Client: A cysteine sits among tyrosines on the strands of my target, a bacterial WhiA LAGLIDADG-like domain-containing protein.

The target sequence is: MGKRGQTPQGKVDIRWSANFAYAIGLLVTDGNLSSDGRHIIFVSKDMEQINNFLKCLKIDVKIGKTISGYDGNFSHRVQLGDVIFYKFLESIGIKAKKSRTIGNILVDKKYFFDYLRGCFDGDGCFYSYWDPRWRSSHMFYLEFTSASFDHIIWLQDEIKKYAKVNGHISGRKKKDFFQLKYAKKEAMEIIKKMYYNKKVVCLSRKKIKIEKALKIEEKQQKQY

My starting minibinder, 64 residues long, is: MDDIFDELIDLIDRPDFRPRRDLRRFFRRYRRQFSGLDRRILRAAFRMDDEDIRSFIRNEFEDR

Here is the predicted structure of the unmutated complex.
Amino acid sequence: MGKRGQTPQGKVDIRWSANFAYAIGLLVTDGNLSSDGRHIIFVSKDMEQINNFLKCLKIDVKIGKTISGYDGNFSHRVQLGDVIFYKFLESIGIKAKKSRTIGNILVDKKYFFDYLRGCFDGDGCFYSYWDPRWRSSHMFYLEFTSASFDHIIWLQDEIKKYAKVNGHISGRKKKDFFQLKYAKKEAMEIIKKMYYNKKVVCLSRKKIKIEKALKIEEKQQKQY
Amino acid sequence: MDDIFDELIDLIDRPDFRPRRDLRRFFRRYRRQFSGLDRRILRAAFRMDDEDIRSFIRNEFEDR
């Protein structure tokens, strides 16, 4: 252990916390590690997600732009050069060219649901609807997505361990696309753990959709 | 012929998928090949936010 104040750190303060774990979840879903062993790149169409990423890593880097090839819209892009953080990310299972091969992530278990909230905000989906097959049935689903089957299985196992819910995995192997789905009761258990206080860092538009669906569900329960 | 659900999933997986336009065109072109119940389910997609349509369609039709 070095003396106090002798050695400058890298740009990122590498300590497990709720916010650090959330940023790791964002990196797993929307981050890219350059093959140069130094640069970490994060891209999002949501400026709030960029600001959350920077806040959670406690870094101040230039926010740039990149152009989508399909519709000409732009996304926000940040690039961080930090060899120490790059090697840390590798040590926990995040590697260059990670999409199909990423597996378990060595996340501090105290912050697993903060990590999961980052994965959700990155590539997850929440939606609700009135089931046309059943007149009074309000349906909703919480979903996680990955190109890696190993990662999606690991998420399912960890969620089962900590939240005691099973979920359902679907996907098409030739499409490099797997989803882990939780319906109403199971989704609510996970939501409680991801949003355990009102101040957690999150993508507001996804939280608002969840809150609206839970309000409808609360009204339906009162009618009994 | 039993590929209509596979074609629907292939549509939503296209990188250039435009949720409302492409789903509406698909539904108009092939609606007679869907049951009445499945048509009602497809119509529910049009009441969703654009970002949710892909996930909803996959959830309802992927295993057909």
């Amino acid at each position: 252990m070095g003396k106090r104040g002798q050695t400058p750190q890298g740009k990122v303060d590498i300590r497990w916390s709720a916010n650090f774990a959330y940023a790791i979840g964002l990196l797993v879903t929307d981050g890219n590690l350059s093959s140069d062993g130094r640069h970490i790149i994060f891209v999002s169409k949501d400026m709030e997600q960029i600001n959350n990423f920077l806040k959670c890593l406690k870094i101040d880097v230039k926010i740039g732009k990149t152009i989508s090839g399909y519709d000409g819209n732009f996304s926000h892009r940040v690039q961080l050069g930090d060899v120490i953080f790059y090697k840390f990310l590798e040590s926990i299972g995040i590697k260059a060219k990670k999409s199909r091969t990423i597996g378990n992530i060595l996340v501090d278990k105290k912050y697993f649901f903060d990590y999961l909230r980052g994965c959700f905000d990155g590539d997850g989906c929440f939606y609700s609807y009135w089931d046309p097959r059943w007149r009074s049935s309000h349906m909703f689903y919480l979903e996680f997505t990955s190109a890696s089957f190993d990662h999606i299985i690991w998420l399912q196992d960890e969620i089962k361990k900590y939240a005691k819910v099973n979920g359902h995995i679907s996907g098409r192997k030739k499409k490099d696309f797997f989803q882990l789905k939780y319906a109403k009761k199971e989704a609510m258990e996970i939501i409680k753990k991801m949003y355990y206080n009102k101040k957690v860092v999150c993508l507001s538009r996804k939280k608002i959709k969840i809150e609206k669906a839970l309000k409808i569900e609360e009204k339906q329960q009162k009618q009994y | 012929m039993d590929d209509i659900f596979d074609e629907l999933i292939d549509l939503i997986d296209r990188p250039d998928f435009r949720p409302r336009r492409d789903l509406r065109r698909f539904f108009r072109r092939y609606r007679r090949q869907f049951s009445g119940l499945d048509r009602r389910i497809l119509r529910a997609a049009f009441r969703m936010d654009d970002e949710d349509i892909r996930s909803f369609i996959r959830n309802e039709f992927e295993d057909r």

Consultant: Every structure and outcome here is computed, not measured, and real binding may differ.

Client: Does R58E, in the binder's fourth helix, improve predicted affinity?

Consultant: The starting design has no reliable placement on the target, so the arginine has no assignable partners. Predicted affinity is about equal. Reversing the charge leaves the placement unresolved, and the start remains the incumbent, our best design so far.

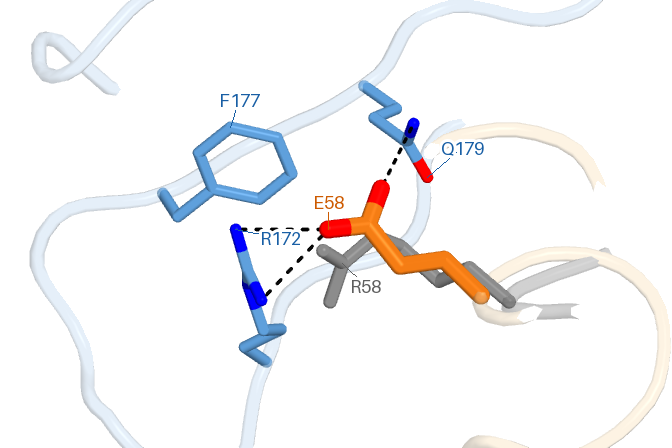
Binder change R58E, with the old side chain gray, the new one orange, and target R172, F177 and Q179 blue. Throughout, dashed lines are the polar contacts of just the one model drawn; only those that persist from model to model count as bonds in the text.

Client: How does P15Y, in a binder loop, affect the bound state?

Consultant: It is predicted to be essentially unaltered. Neither proline nor tyrosine gives a dependable pose, so the incumbent stays.

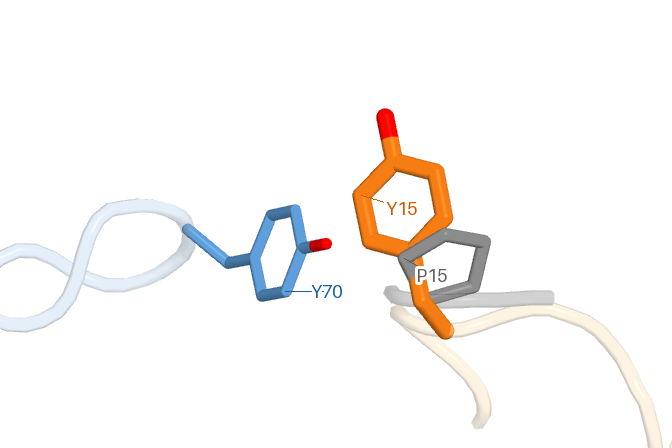
Binder change P15Y with target Y70.

Client: After E7L in the first helix, how well does it bind?

Consultant: About as well as before, in the prediction. Trading an acid for a hydrophobic side chain here settles no interface, and is not kept.

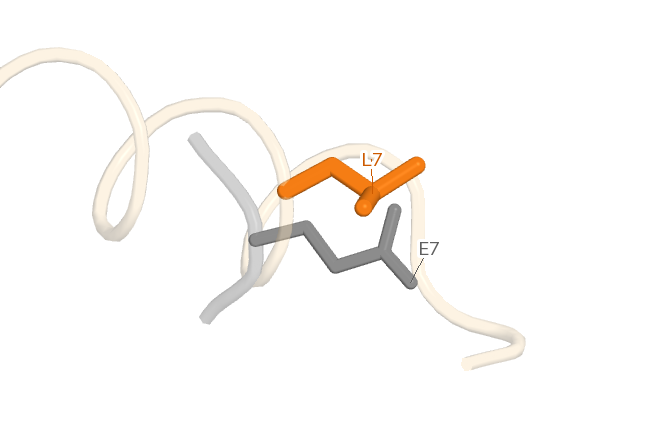
Binder change E7L, with no target residue close enough to draw.

Client: How do you rate E51L in the fourth helix with E62I in the following loop?

Consultant: Negative for predicted affinity, so both are dropped. Two acids become hydrophobic, but with both poses uncertain, no contacts explain the decline.

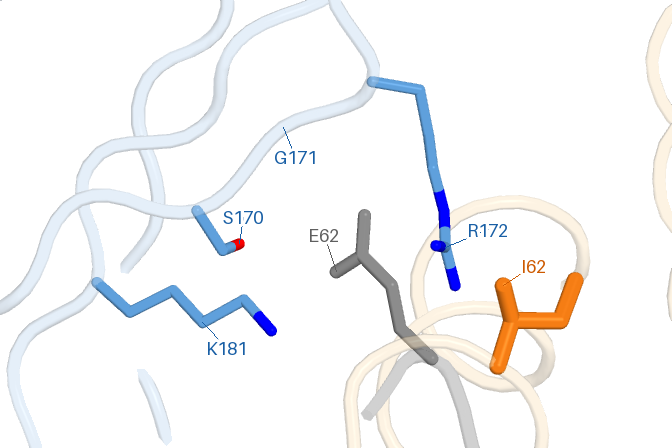
Binder change E62I with target S170, G171, R172 and K181.

Client: Do E51D, E60D and E62Q, in that same stretch, strengthen or weaken the complex?

Consultant: They weaken the modelled complex. Two acids shorten and one becomes neutral, but without a trustworthy pose I cannot assign a cause. The incumbent stands.

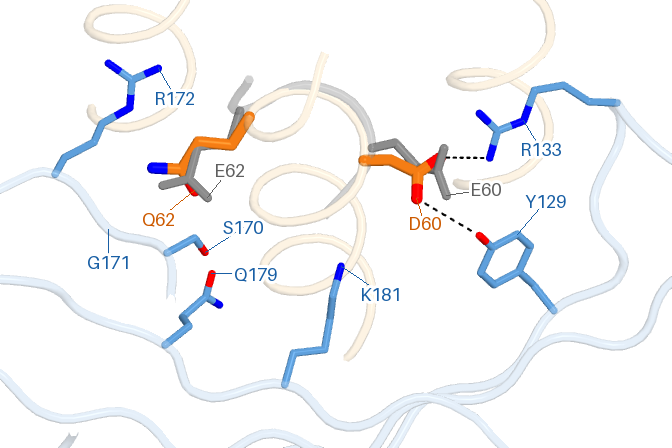
Binder changes E62Q and E60D with target Y129, R133, S170, R172 and K181.

Client: Do L37E in the third helix and D52E in the fourth give better predicted affinity?

Consultant: No, about equal. The binder still finds no definite position, and neither change is kept.

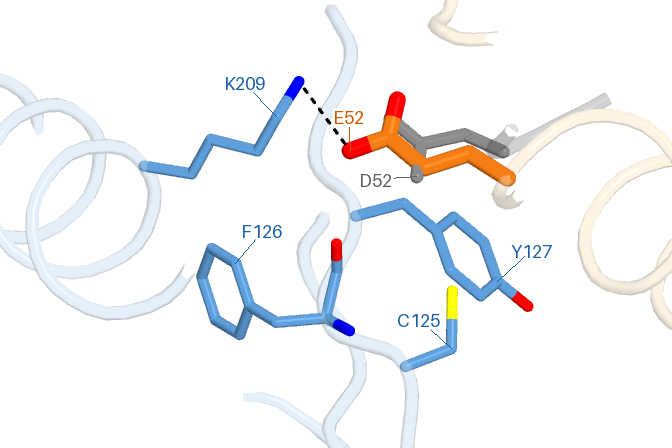
Binder change D52E with target C125, F126, Y127 and K209.

Client: What do D13L in the first helix and R58Y in the fourth do to the bound state?

Consultant: Neither old residue has defined partners. The predicted bound state is greatly stabilised, and this variant becomes the incumbent. A clear pose emerges, with binder L13 against target R172, K175 and F177. Binder Y58 lies across target S170, G171, R172, F177 and Q179, hydrogen bonding to the G171 backbone.

Leucine and the tyrosine ring probably suit the phenylalanine and the hydrocarbon stems of the basic residues. The changes arrive together, so neither earns sole credit.

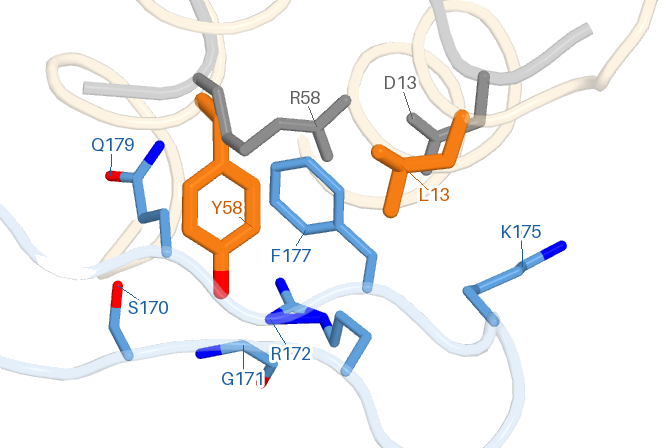
Binder changes R58Y and D13L with target G171, R172, K175, F177 and Q179.

Client: How well does it bind after F56G, in the fourth helix?

Consultant: The phenylalanine rests on target Y127 and Y129. Predicted binding is far poorer without it, and the pose becomes uncertain again. Glycine removes the aromatic contact and may also loosen the helix. The change is discarded.

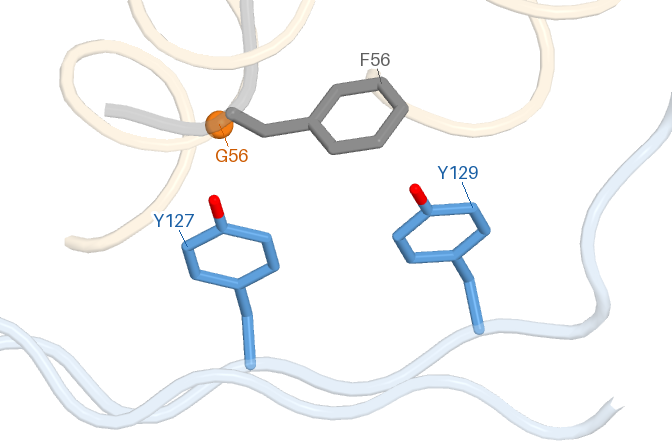
Binder change F56G with target Y127 and Y129.

Client: Is N59H, on the same helix, positive, negative or null?

Consultant: The asparagine touches target K181 and hydrogen bonds to it. The change is positive for predicted affinity and joins the incumbent. Histidine keeps that bond, adds others to target Y129 and Y141, and leans on Y141. Its polar ring plausibly bridges groups that asparagine cannot.

Elsewhere, binder D52 meets target C125, and binder E62 gains a hydrogen bond to target S170 and a salt bridge to K181. Binder Y58 loses its contact with S170.

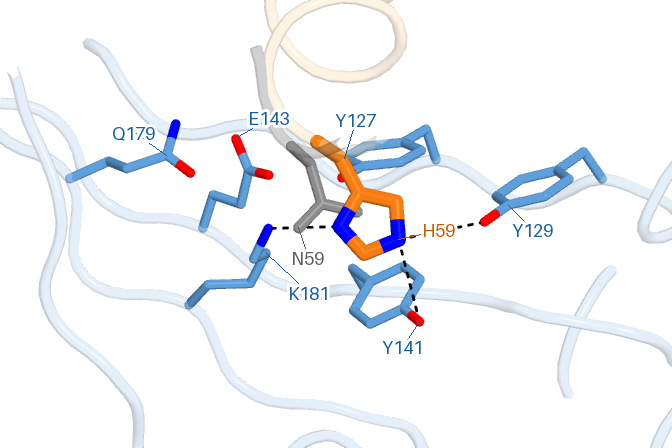
Binder change N59H with target Y129, Y141 and K181.

Client: Does L13M strengthen or weaken the complex?

Consultant: The leucine sits against target R172, K175 and F177. Methionine weakens the predicted complex, so leucine stays. M13 reaches K175 and F177 but not R172, and hydrogen bonds disappear from binder Y58 to target R172 and from binder H59 to target Y129. Branched leucine may fill this patch better than a flexible, unbranched chain.

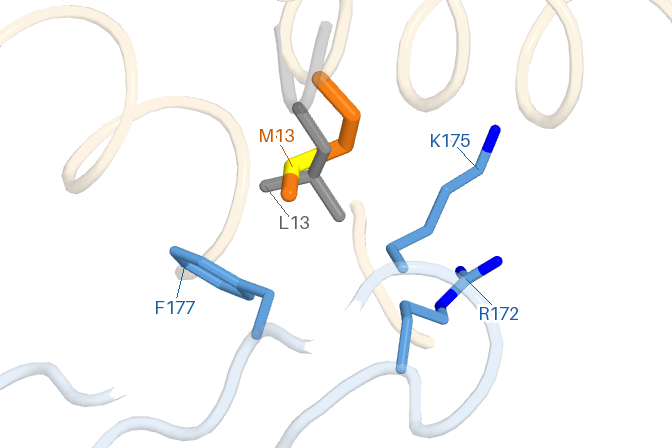
Binder change L13M with target R172, K175 and F177.

Client: Does R40H in the third helix, with D52G and F56Y in the fourth, improve on the incumbent?

Consultant: Binder R40 hydrogen bonds to the target's P132 backbone but lies near its similarly charged R135. Binder D52 contacts target C125 and Y127 and forms a salt bridge with K209, while binder F56 covers target Y127 and Y129.

Yes, predicted affinity is better, and all three carry forward. H40 only grazes P132, G52 scarcely meets C125 and Y127, and Y56 retains both tyrosine partners. Binder D10, D49 and E51 gain contacts with target K175, K209 and C125, respectively. Binder Y58 lets go of target R172, and binder E60 loses its hydrogen bond to target Y129. Less charge repulsion and a small resettling may outweigh the losses, but no single change is isolated.

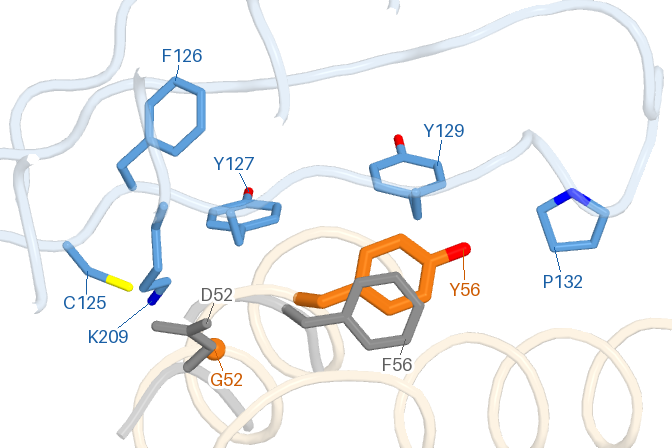
Binder changes D52G and F56Y with target C125, Y127, Y129 and K209.

Client: How would you characterise L13D and Y58R together with the loop change D49E?

Consultant: Binder L13 contacts target R172, K175 and F177. Binder Y58 bonds to the target's G171 backbone and rests on F177 and Q179, and binder D49 forms a salt bridge with target K209.

The modelled bound state is greatly destabilised, and the incumbent holds. D13 merely brushes K175, R58 keeps only F177, and E49 touches K209 without the bridge. Binder D16 and H40 gain contacts with target Y70 and P132, but binder D10, L37 and E51 lose packing. Undoing the pair that established the pose is the likely cause, though D49E may contribute. Despite its positive charges, this patch seems to favor nonpolar contact over an acid at binder position 13.

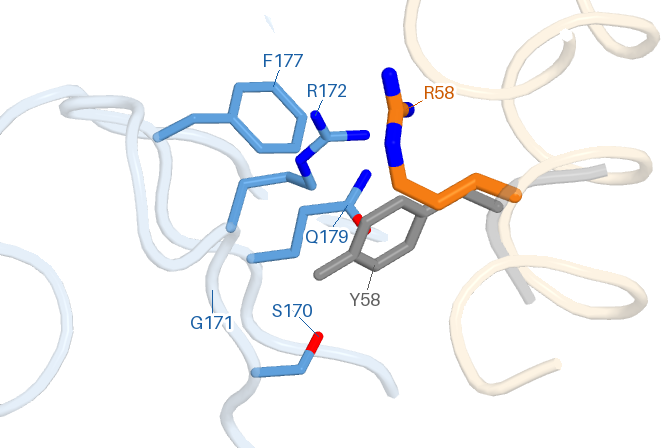
Binder change Y58R with target G171, R172, F177 and Q179.

Client: After P15V, how well does it bind?

Consultant: This loop proline has no lasting target contact. Binding is expected to be about as good as before. Valine skims target Y70 and binder D16 settles against it, apparently too peripherally to matter. Proline stays.

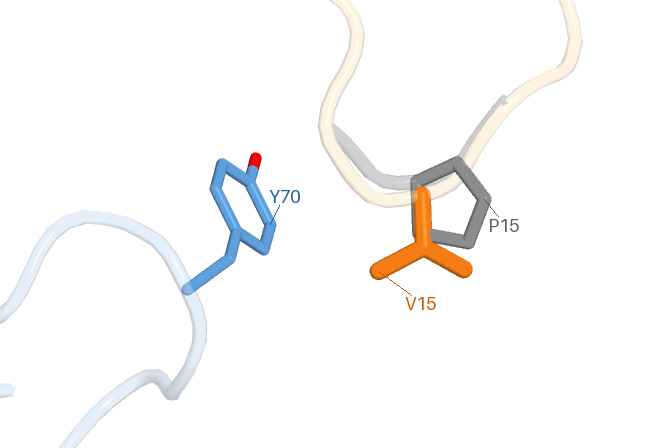
Binder change P15V with target Y70.

Client: How do you rate A44E, in the third helix?

Consultant: The alanine just reaches target P132. The change is most likely null for predicted affinity, and is not kept. Glutamate lies against target Y129 and hydrogen bonds to the W130 backbone, but the cost of stripping water from its charge may cancel that gain.

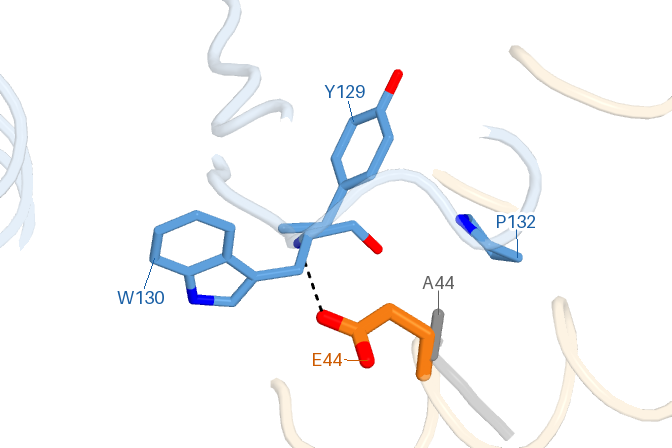
Binder change A44E with target Y129, W130 and P132.

Client: Do H40L, S55I and H59W strengthen or weaken the complex?

Consultant: Binder H40 lightly touches target P132. On the fourth helix, S55 contacts target C125 and Y127 and hydrogen bonds to E143, while binder H59 meets target Y141 and bonds to K181.

The changes greatly weaken the predicted complex, leaving no reliable pose, and are rejected. Isoleucine cannot replace serine's hydroxyl bond and tryptophan may crowd the site, though the individual effects cannot be separated.

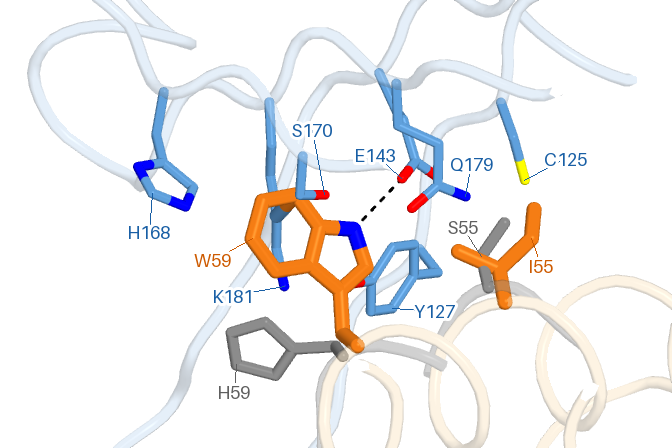
Binder changes H59W and S55I with target C125, Y127, E143 and K181.

Client: Which design is best overall?

Consultant: The one carrying D13L, R40H, D52G, F56Y, R58Y and N59H, predicted to bind far better than the start, with a confidently modelled interface.

Its sequence is: MDDIFDELIDLILRPDFRPRRDLRRFFRRYRRQFSGLDRHILRAAFRMDDEGIRSYIYHEFEDR

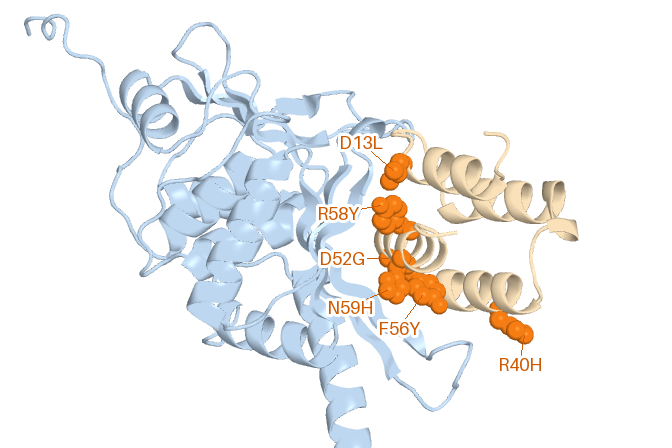
The whole final complex, with the target pale blue, the binder pale orange and side chains that differ from the start as orange spheres.

Client: What does this target want from a binder?

Consultant: The predictions favor leucine at binder position 13 and tyrosine at 58 around target F177, with an aromatic ring at 56 against target Y127 and Y129. They favor compact hydrogen bonding groups nearby: histidine at 59 for target K181 and, less certainly, serine at 55 for target E143.

Acids complement the surrounding positive charges, although none is tested alone. Binder D10 pairs with target K175, D49 with K209, E51 with R205, K206 and K209, E60 with R133, and E62 with K181.

The predictions argue against glycine at binder position 56, methionine at 13, restoring the charged pair at 13 and 58, and combining bulky hydrophobic replacements at 40, 55 and 59.